# Minibinder substitutions against a UTRA domain-containing protein

The target is a UTRA domain-containing protein from Nocardiopsis endophytica, and the sequence used may cover just one domain of it. Its binding site combines strands, short helices and loops, with aromatic and aliphatic side chains lying among charged ones.

Target sequence: MPHALTNWALGHPVNPLTARGVAVDKTVPPDDVRRVFGLACGVPMLQRSRRYTDAAGETVQLATSFLPLEAIGQWAWRTDTGPGGVYARLADMGLEPVRFREELRTRLPSEKEEAAFGSPGPVAAITRTAYSADEEPVEVARLVLAGHRHVLSYSFTV

Starting binder, 90 residues in four helices: GITKEEFLEGLREIIRQLRELGLPNADGAIALLQRLIDRLEETDDDDDDEVNDLMNQIQNQAYDIADMYPLPPPLLAFIFRLFREYRRRR

A model of the two together, with the target as the first chain:
């Protein structure tokens, strides 16, 4: 059966990004993340990291989420968080995000990031903080995007 | 709350914006979301169980896209607000 011809004949290139190397750790967060949650120095959080690869297996994005240990269920320790991911699981717990704050920075990659992307080219680094009701922070995501693989595009209606 | 037609219009707008972004390797994920939306449109409004099931699948797909791709903040906010407003009606 000619697989490539069959996929073309259906007219739907099905090449979503694939999450790989999912790791769940208890770790001391960076200072900026710590301050968002109002934590003392040295207090650990749950860290979830993964990398996203394209259909060719190339890493295009690194993602790390920090979650407070008290605010999570057993789902957060699993590598597979189920359909809808972290946001859906937070919603199941009554902690659905109602506000986001994002900070975007461009920079050169760290050595680890350069090795993961296979490129010394610049990255876009996004820190996204999710808040549930009453300004309660529930998750900080750090996204690192290979700059030559992404366009960040914004369109508004006013 | 919002009506089913307002919800469907919101979902179509989400699809339009996702396609306009030119996200790499996103065509399959967006196509799946579109197919779920089409099924919801075809579903009898009185079939509460099927409507709820489709809404959950649509929400999960939209949240997976939001986790997978760095969506612009206004679109991200719109996604979360749209589902919250429709659930409030139901």
């Amino acid at each position: 059966m000619p697989h490539a011809l069959t996929n073309w004949a259906l007219g739907h290139p099905v090449n979503p990004l694939t999450a790989r190397g999912v790791a769940v750790d208890k770790t001391v967060p960076p200072d900026d993340v710590r301050r968002v949650f109002g934590l003392a120095c040295g207090v650990p959080m749950l860290q979830r990291s993964r990398r996203y690869t394209d259909a060719a297996g190339e890493t295009v994005q690194l993602a790390t989420s920090f979650l407070p240990l008290e605010a999570i269920g057993q789902w957060a320790w699993r590598t597979d968080t189920g359909p809808g991911g972290v946001y859906a699981r937070l919603a199941d717990m009554g902690l659905e995000p109602v506000r986001f704050r994002e900070e975007l920075r461009t920079r050169l990659p760290s050595e680890k990031e350069e090795a993961a992307f296979g490129s010394p080219g610049p990255v876009a680094a996004i820190t996204r903080t999710a808040y549930s009701a009453d300004e309660e922070p529930v998750e900080v995501a750090r996204l690192v995007l290979a700059g030559h693989r992404h366009v960040l595009s914004y369109s508004f209606t006013v | 709350g919002i009506t089913k037609e307002e919800f469907l219009e919101g979902l179509r707008e989400i699809i339009r914006q996702l396609r306009e972004l030119g996200l790499p390797n996103a065509d399959g994920a967006i196509a799946l979301l579109q197919r779920l939306i089409d099924r919801l449109e075809e579903t009898d409004d009185d079939d509460d169980d099927e409507v709820n099931d489709l809404m959950n699948q649509i929400q999960n797909q939209a949240y997976d896209i939001a986790d997978m791709y760095p969506l612009p903040p206004p679109l991200l906010a719109f996604i979360f607000r749209l589902f919250r407003e429709y659930r409030r009606r139901r």

All structures here are computed, and every change in binding is a prediction rather than a measurement. Each step makes one or more substitutions in the template, the best design up to that point, and is compared with it.

## Helix 3, helix 4 and the loops

Step 1 substitutes Y to H at position 63, in helix 3. The tyrosine lies against the target's G84, Y87 and A88 and hydrogen bonds to its E96. Predicted binding is greatly reduced, and the complex can no longer be modelled with confidence. The shorter histidine probably cannot both cover this patch and reach the glutamate.

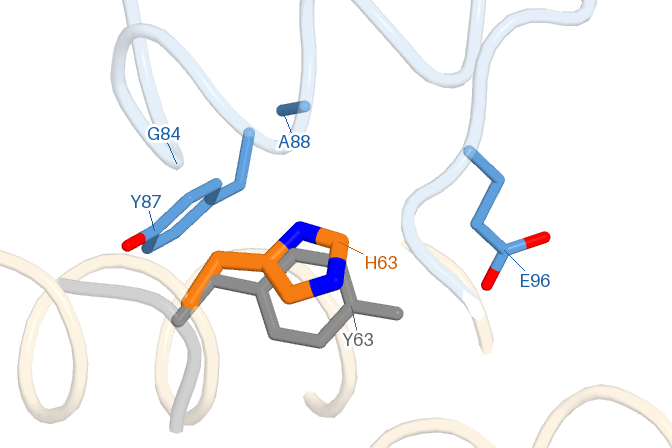
Y to H at binder position 63 beside target G84, Y87, A88 and E96, with the old side chain gray, the new one orange and target residues blue. Only one of the repeated predictions is pictured each time, with dashes for its possible hydrogen bonds; only those that persist from model to model count as bonds in the text.

Step 2 pairs P to G at position 72 with F to Y at position 80. The loop proline touches the target's Y154, and the helix 4 phenylalanine sits among its Y87, P97 and F100. Again predicted binding is sharply reduced, with no reliable placement of the binder. Glycine may loosen the loop, or the added hydroxyl may suit a nonpolar patch poorly.

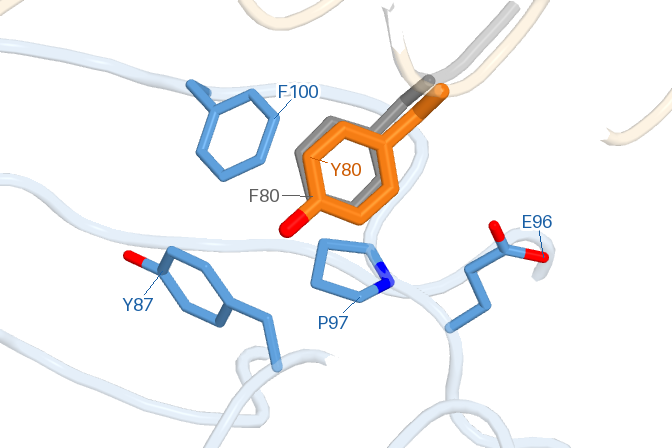
F to Y at binder position 80, with target Y87, E96, P97 and F100.

Step 3 makes P to E at position 24 and D to E at position 67. The loop proline only grazes the target's L17 and R149, while the helix 3 aspartate forms a salt bridge with its R50 and a hydrogen bond with its Y52. Predicted binding is improved, and this design becomes the template. Binder E24 now pairs with target R149. Binder E67 keeps the R50 bridge and trades the Y52 bond for contact with target Y87, which binder A66 also meets. Either the new charge pair or the longer acid could explain the gain.

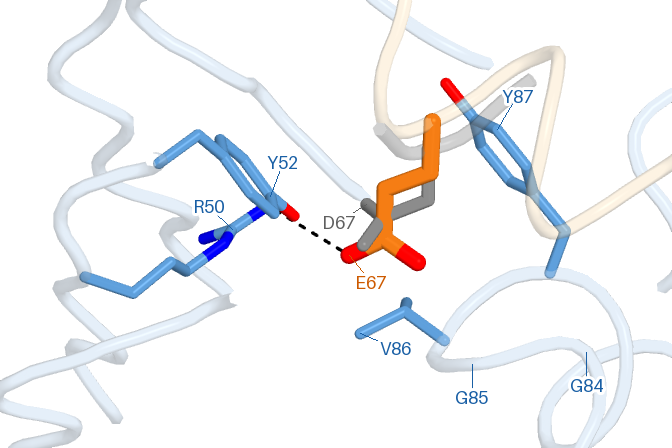
D to E at binder position 67, with target R50, Y52, V86 and Y87.

Step 4 combines L to M at position 21, in helix 1, with L to F at position 76, in helix 4. The first leucine touches the target's S153, the second its F100 and R128. The pair leaves predicted binding reduced. M21 finds no lasting partner, and F76 adds contact with target Y87, but the binder loses its A66 backbone bond to target R128 and its R87 salt bridge to target E96. The ring may be crowding its neighbours.

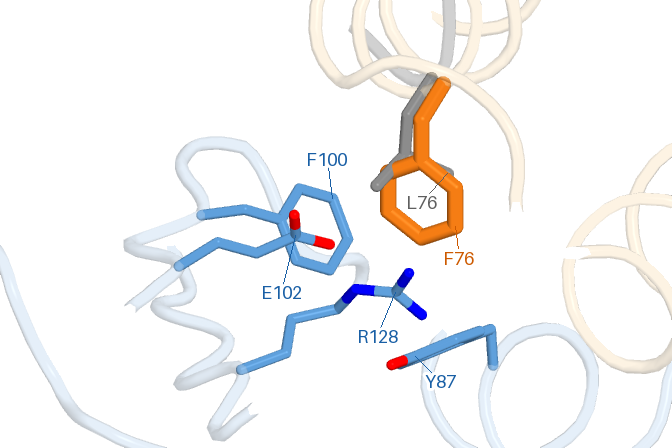
L to F at binder position 76, with target Y87, F100, E102 and R128.

Step 5 introduces L to F at position 32 and A to F at position 66. The helix 2 leucine brushes the target's T6, and the alanine rests against its Y87 with a backbone hydrogen bond to its R128. Predicted binding is greatly reduced. F32 makes no consistent contact. F66 reaches target F100, but the binder shifts, separating its L76 from target R128 and its F80 from target Y87. There may be too little room for a ring at 66.

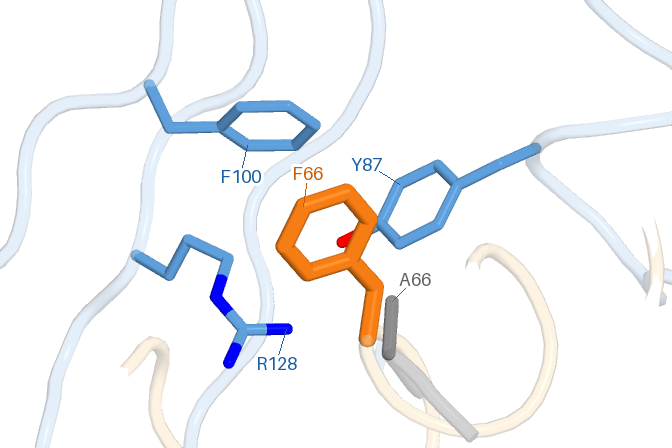
A to F at binder position 66, with target Y87, F100 and R128.

## Helix 2 and the surroundings of target R128

Step 6 is L to E at position 32 alone, replacing the leucine that skims the target's T6. Predicted binding is essentially unchanged, so the template stays. The glutamate has no stable partner, which suggests that this peripheral position contributes little.

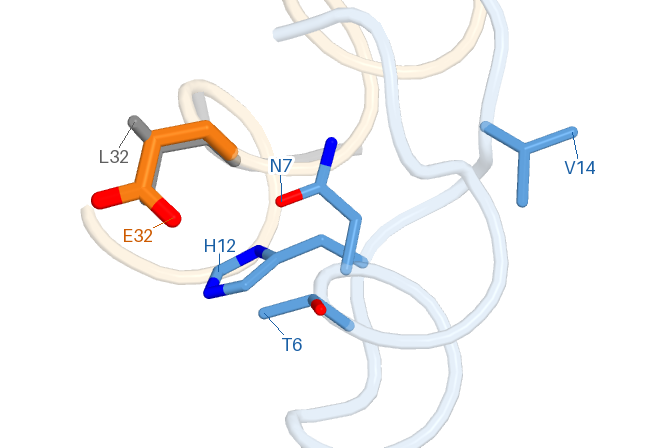
L to E at binder position 32, with target T6, N7, H12 and V14.

Step 7 makes E to D at position 24 and P to V at position 73. The glutamate pairs with the target's R149, and the proline, at the start of helix 4, touches its E102. Predicted binding is reduced. D24 keeps the salt bridge but lies near target D54, a like charge. V73 adds contact with target F100, while binder A66 loses its hold on target Y87 and R128. Charge repulsion and the loss of proline's rigidity are both plausible causes.

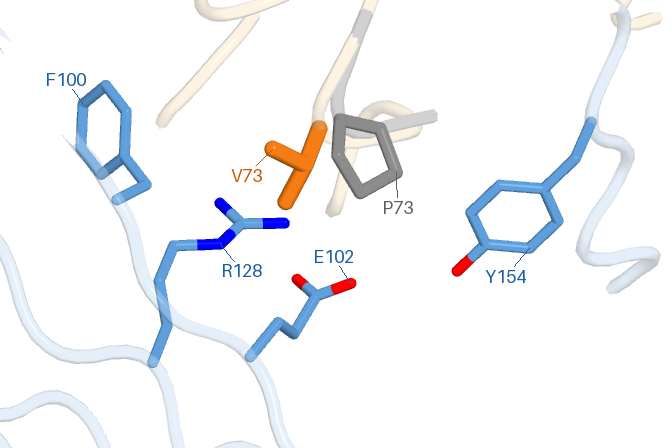
P to V at binder position 73, with target F100, E102, R128 and Y154.

Step 8 brings together A to G at position 66, F to Y at position 80 and R to N at position 87. The alanine contacts the target's Y87 and R128, the phenylalanine its Y87, E96, P97 and F100, and the arginine forms a salt bridge with its E96. The result is a large reduction in predicted binding. G66 hardly reaches target R128, Y80 no longer touches target E96, and N87 has no lasting partner. With packing and a charge pair removed together, no single substitution can be blamed.

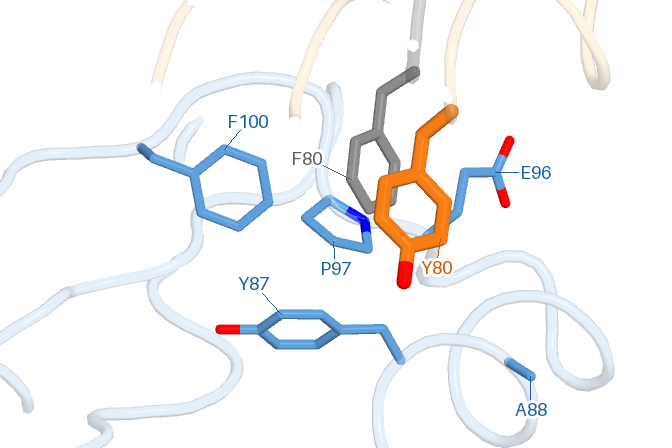
F to Y at binder position 80, with target Y87, A88, E96, P97 and F100.

Step 9 couples L to M at position 32, near the target's T6, with L to Y at position 76, where leucine lies against its F100 and R128. Predicted binding is strongly reduced. M32 has no regular contact. Y76 keeps the old partners and hydrogen bonds to target R128, yet binder A66 loses that arginine, and both A66 and E67 lose target Y87. As in step 4, a ring at 76 seems to disturb helix 3.

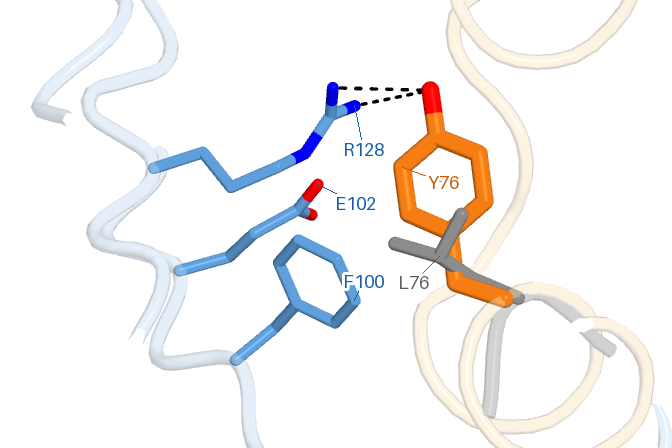
L to Y at binder position 76, with target F100, E102 and R128.

## The loop after helix 1 and the end of helix 3

Step 10 substitutes N to Y at position 25, a loop residue touching the target's P16 and L17. Predicted binding is about unchanged, and the substitution is not kept. The tyrosine extends to target D54 and hydrogen bonds to target R149, but these added contacts bring no clear benefit.

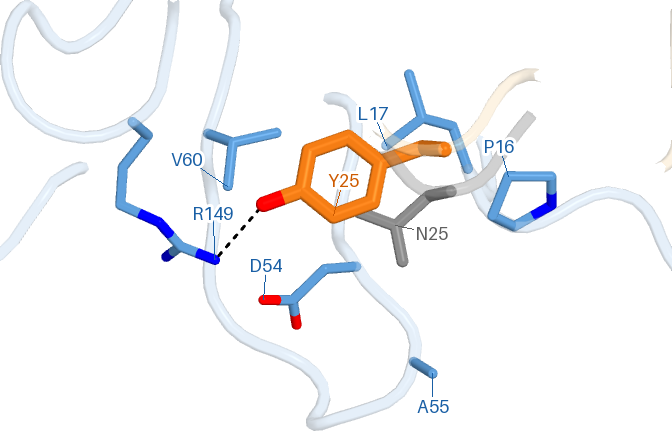
N to Y at binder position 25, with target P16, L17, D54, V60 and R149.

Step 11 makes N to Y at position 25 together with R to F at position 35 and M to I at position 68. The asparagine touches the target's P16 and L17, the helix 2 arginine has no steady partner, and the methionine meets the target's N15, L17 and Y52. With these three, predicted binding is improved, giving a new template. Y25 lies against target L17, D54, V60 and H150 and bonds to R149. F35 reaches target L10, and I68 keeps target L17 and Y52 while its backbone bonds to Q61. Since Y25 alone made no difference, the gain probably needs the nonpolar packing of F35, I68 or both.

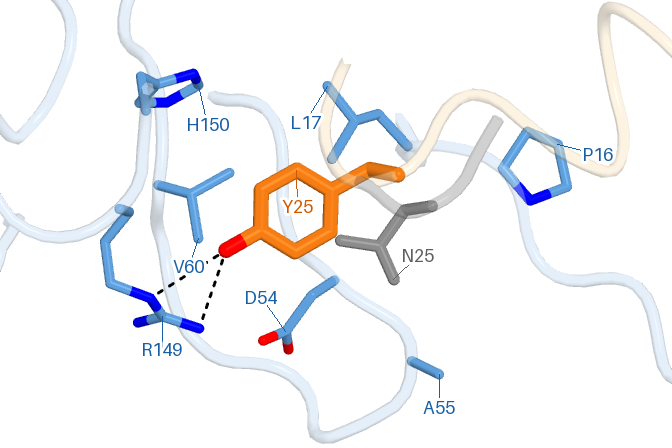
N to Y at binder position 25, with target L17, D54, V60, R149 and H150.

Step 12 makes A to V at position 66 and Y to N at position 69. The alanine contacts the target's Y87 and R128, and the loop tyrosine lies against its L17. Predicted binding is reduced. V66 retains the alanine's contacts, whereas N69 bonds to target R128 through its backbone and leaves L17. Losing that nonpolar cover may be the cost, though branched valine also suits a helix less well than alanine.

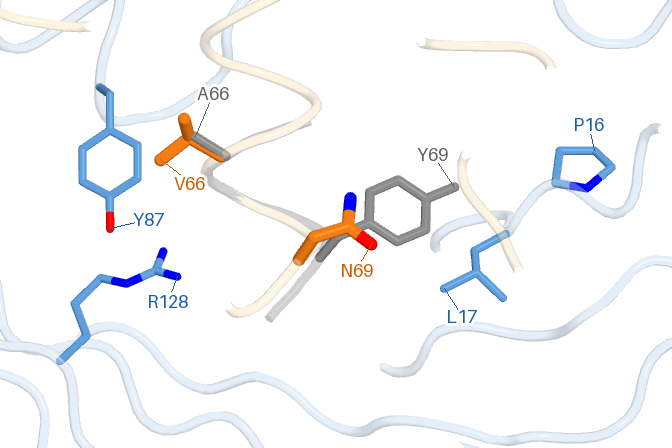
A to V at binder position 66 and Y to N at position 69, with target P16, L17, Y87 and R128.

Step 13 combines Y to F at position 25, N to W at position 60 and P to M at position 70. The tyrosine bonds to the target's R149 and touches its L17, D54, V60 and H150. The asparagine meets the target's P83 and G84, and the proline its L145 and L152. Predicted binding is greatly reduced. The binder settles in a different position, with F25 by target V14, N15 and P16, W60 by P83, and M70 by W8 and L143. The missing hydroxyl, the added bulk or a looser loop could each drive the move.

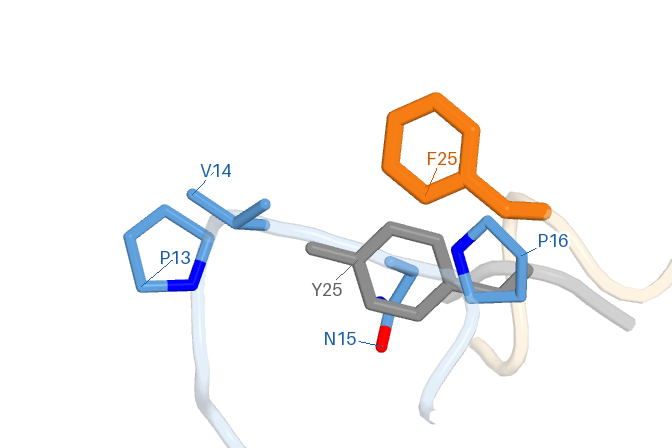
Y to F at binder position 25, with the old binder laid onto the new pose, near target P13, V14, N15 and P16.

## Helix 3 beside target G84

Step 14 substitutes only N to R at position 60, where asparagine sits against the target's P83 and G84. This leaves predicted binding reduced. The arginine keeps both contacts and forms a salt bridge with target D92, but it also approaches target R89. Repulsion, or simply too large a side chain, may outweigh the new bridge.

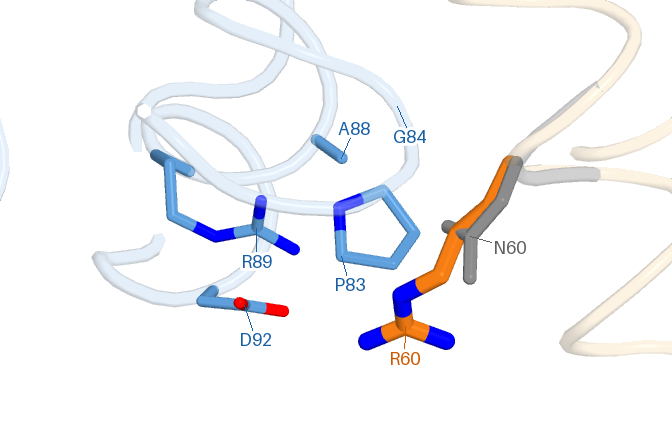
N to R at binder position 60, with target P83, G84, R89 and D92.

Step 15 pairs D to Q at position 64 with L to W at position 76. The aspartate hydrogen bonds to the backbone of the target's G84 and G85, and the leucine touches its F100 and R128. Predicted binding is heavily reduced. Q64 bonds only to G84. W76 keeps the leucine's partners, but binder R87 loses its bridge to target E96. Neutral glutamine is probably a poorer partner for backbone amides, and tryptophan may be too bulky.

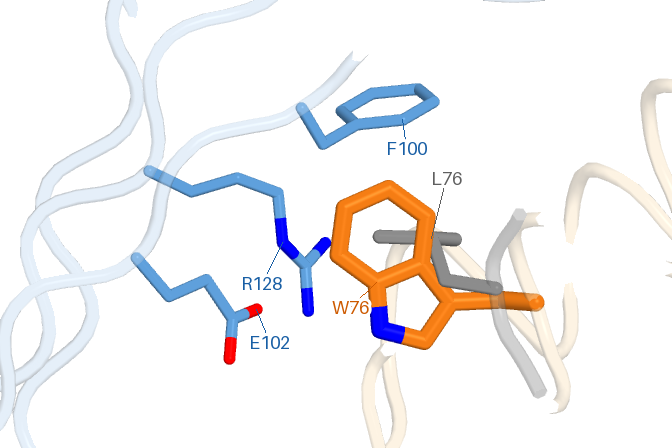
L to W at binder position 76, with target F100, E102 and R128.

## Helix 1 and the approach to helix 4

Step 16 is E to A at position 20, a helix 1 residue that hydrogen bonds to the target's S155. Predicted binding is improved, and the design takes over as template. The alanine makes no regular contact. Elsewhere, binder E24 meets target H150, Y25 bonds to the backbone of target R149, and P73 reaches target F100. Removing the glutamate may let the binder settle closer, though the contacts do not establish why.

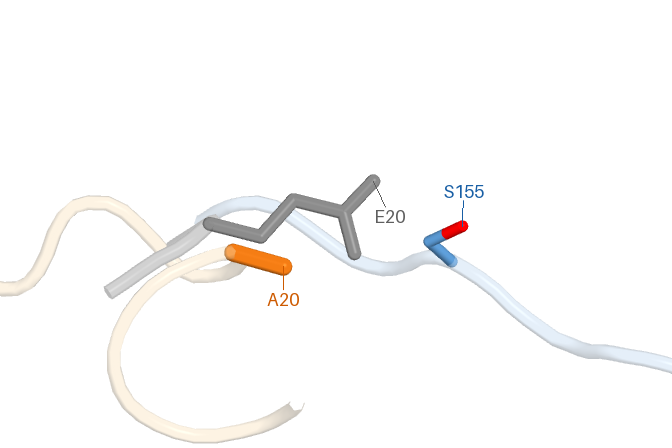
E to A at binder position 20, with target S155.

Step 17 substitutes L to W at position 71, a loop residue in faint contact with the target's E102 and R128. Predicted binding is greatly reduced. The tryptophan engages them no better, while binder Y25 exchanges its bonds with target R149 for one with H150. The local contacts do not explain the loss, but the large ring may distort the binder's own packing.

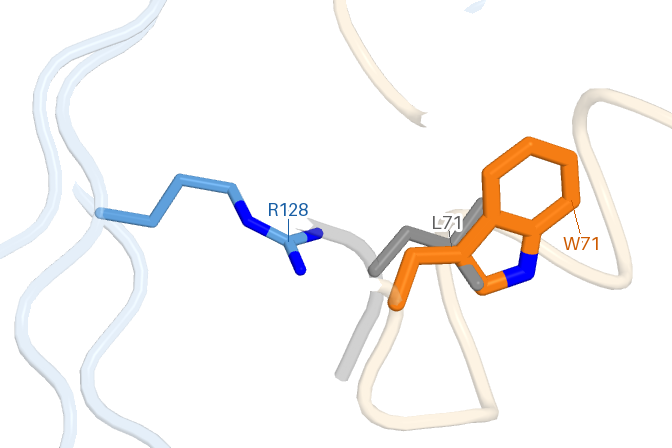
L to W at binder position 71, with target R128.

Step 18 makes F to L at position 80, where the ring lies among the target's Y87, E96, P97 and F100. Here too predicted binding is sharply reduced. Leucine keeps all but E96, and binder Y69 loses its backbone bond to target R128. With both tyrosine variants also faring badly, this patch seems to suit a flat ring without a hydroxyl.

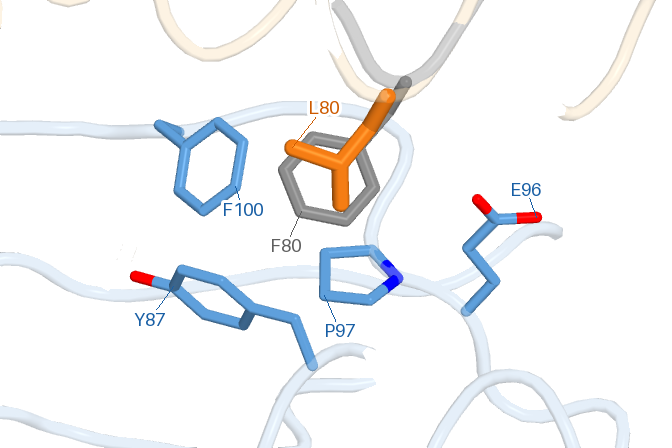
F to L at binder position 80, with target Y87, E96, P97 and F100.

## The resulting interface

The best design comes from step 16 and carries A20, E24, Y25, F35, E67 and I68 as its changes. Its predicted binding is greatly improved over the start, and its interface is modelled with confidence.

Final sequence: GITKEEFLEGLREIIRQLRALGLEYADGAIALLQFLIDRLEETDDDDDDEVNDLMNQIQNQAYDIAEIYPLPPPLLAFIFRLFREYRRRR

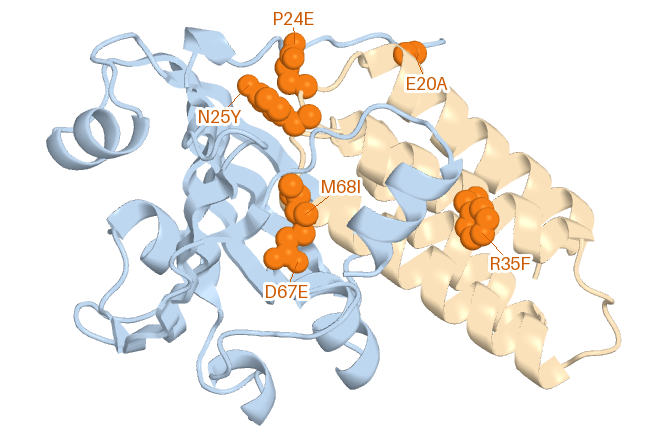
The whole final complex, with the target pale blue, the binder pale orange and side chains that differ from the start as orange spheres.

The predictions favor binder Y63 and F80 around the target's Y87, where single substitutions to smaller residues are very costly. They also favor acids at 64, for the target's G84 and G85 backbone, and at 67, for its R50, along with arginine at 87 for its E96. Alanine at 66, leucine at 76 and prolines at 70, 72 and 73 look worth keeping, although these positions are only varied in combination.

Toward the edge, the favored set is E24 and Y25 by the target's R149 and H150, F35 on its L10, and I68 and Y69 over its L17. Alanine is preferred to glutamate at 20, and position 32 tolerates an acid. The predictions argue against rings at 66, 71 and 76, large residues at 60, and charges placed near like charges. An added contact is no guarantee of better predicted binding, especially when existing ones are lost with it.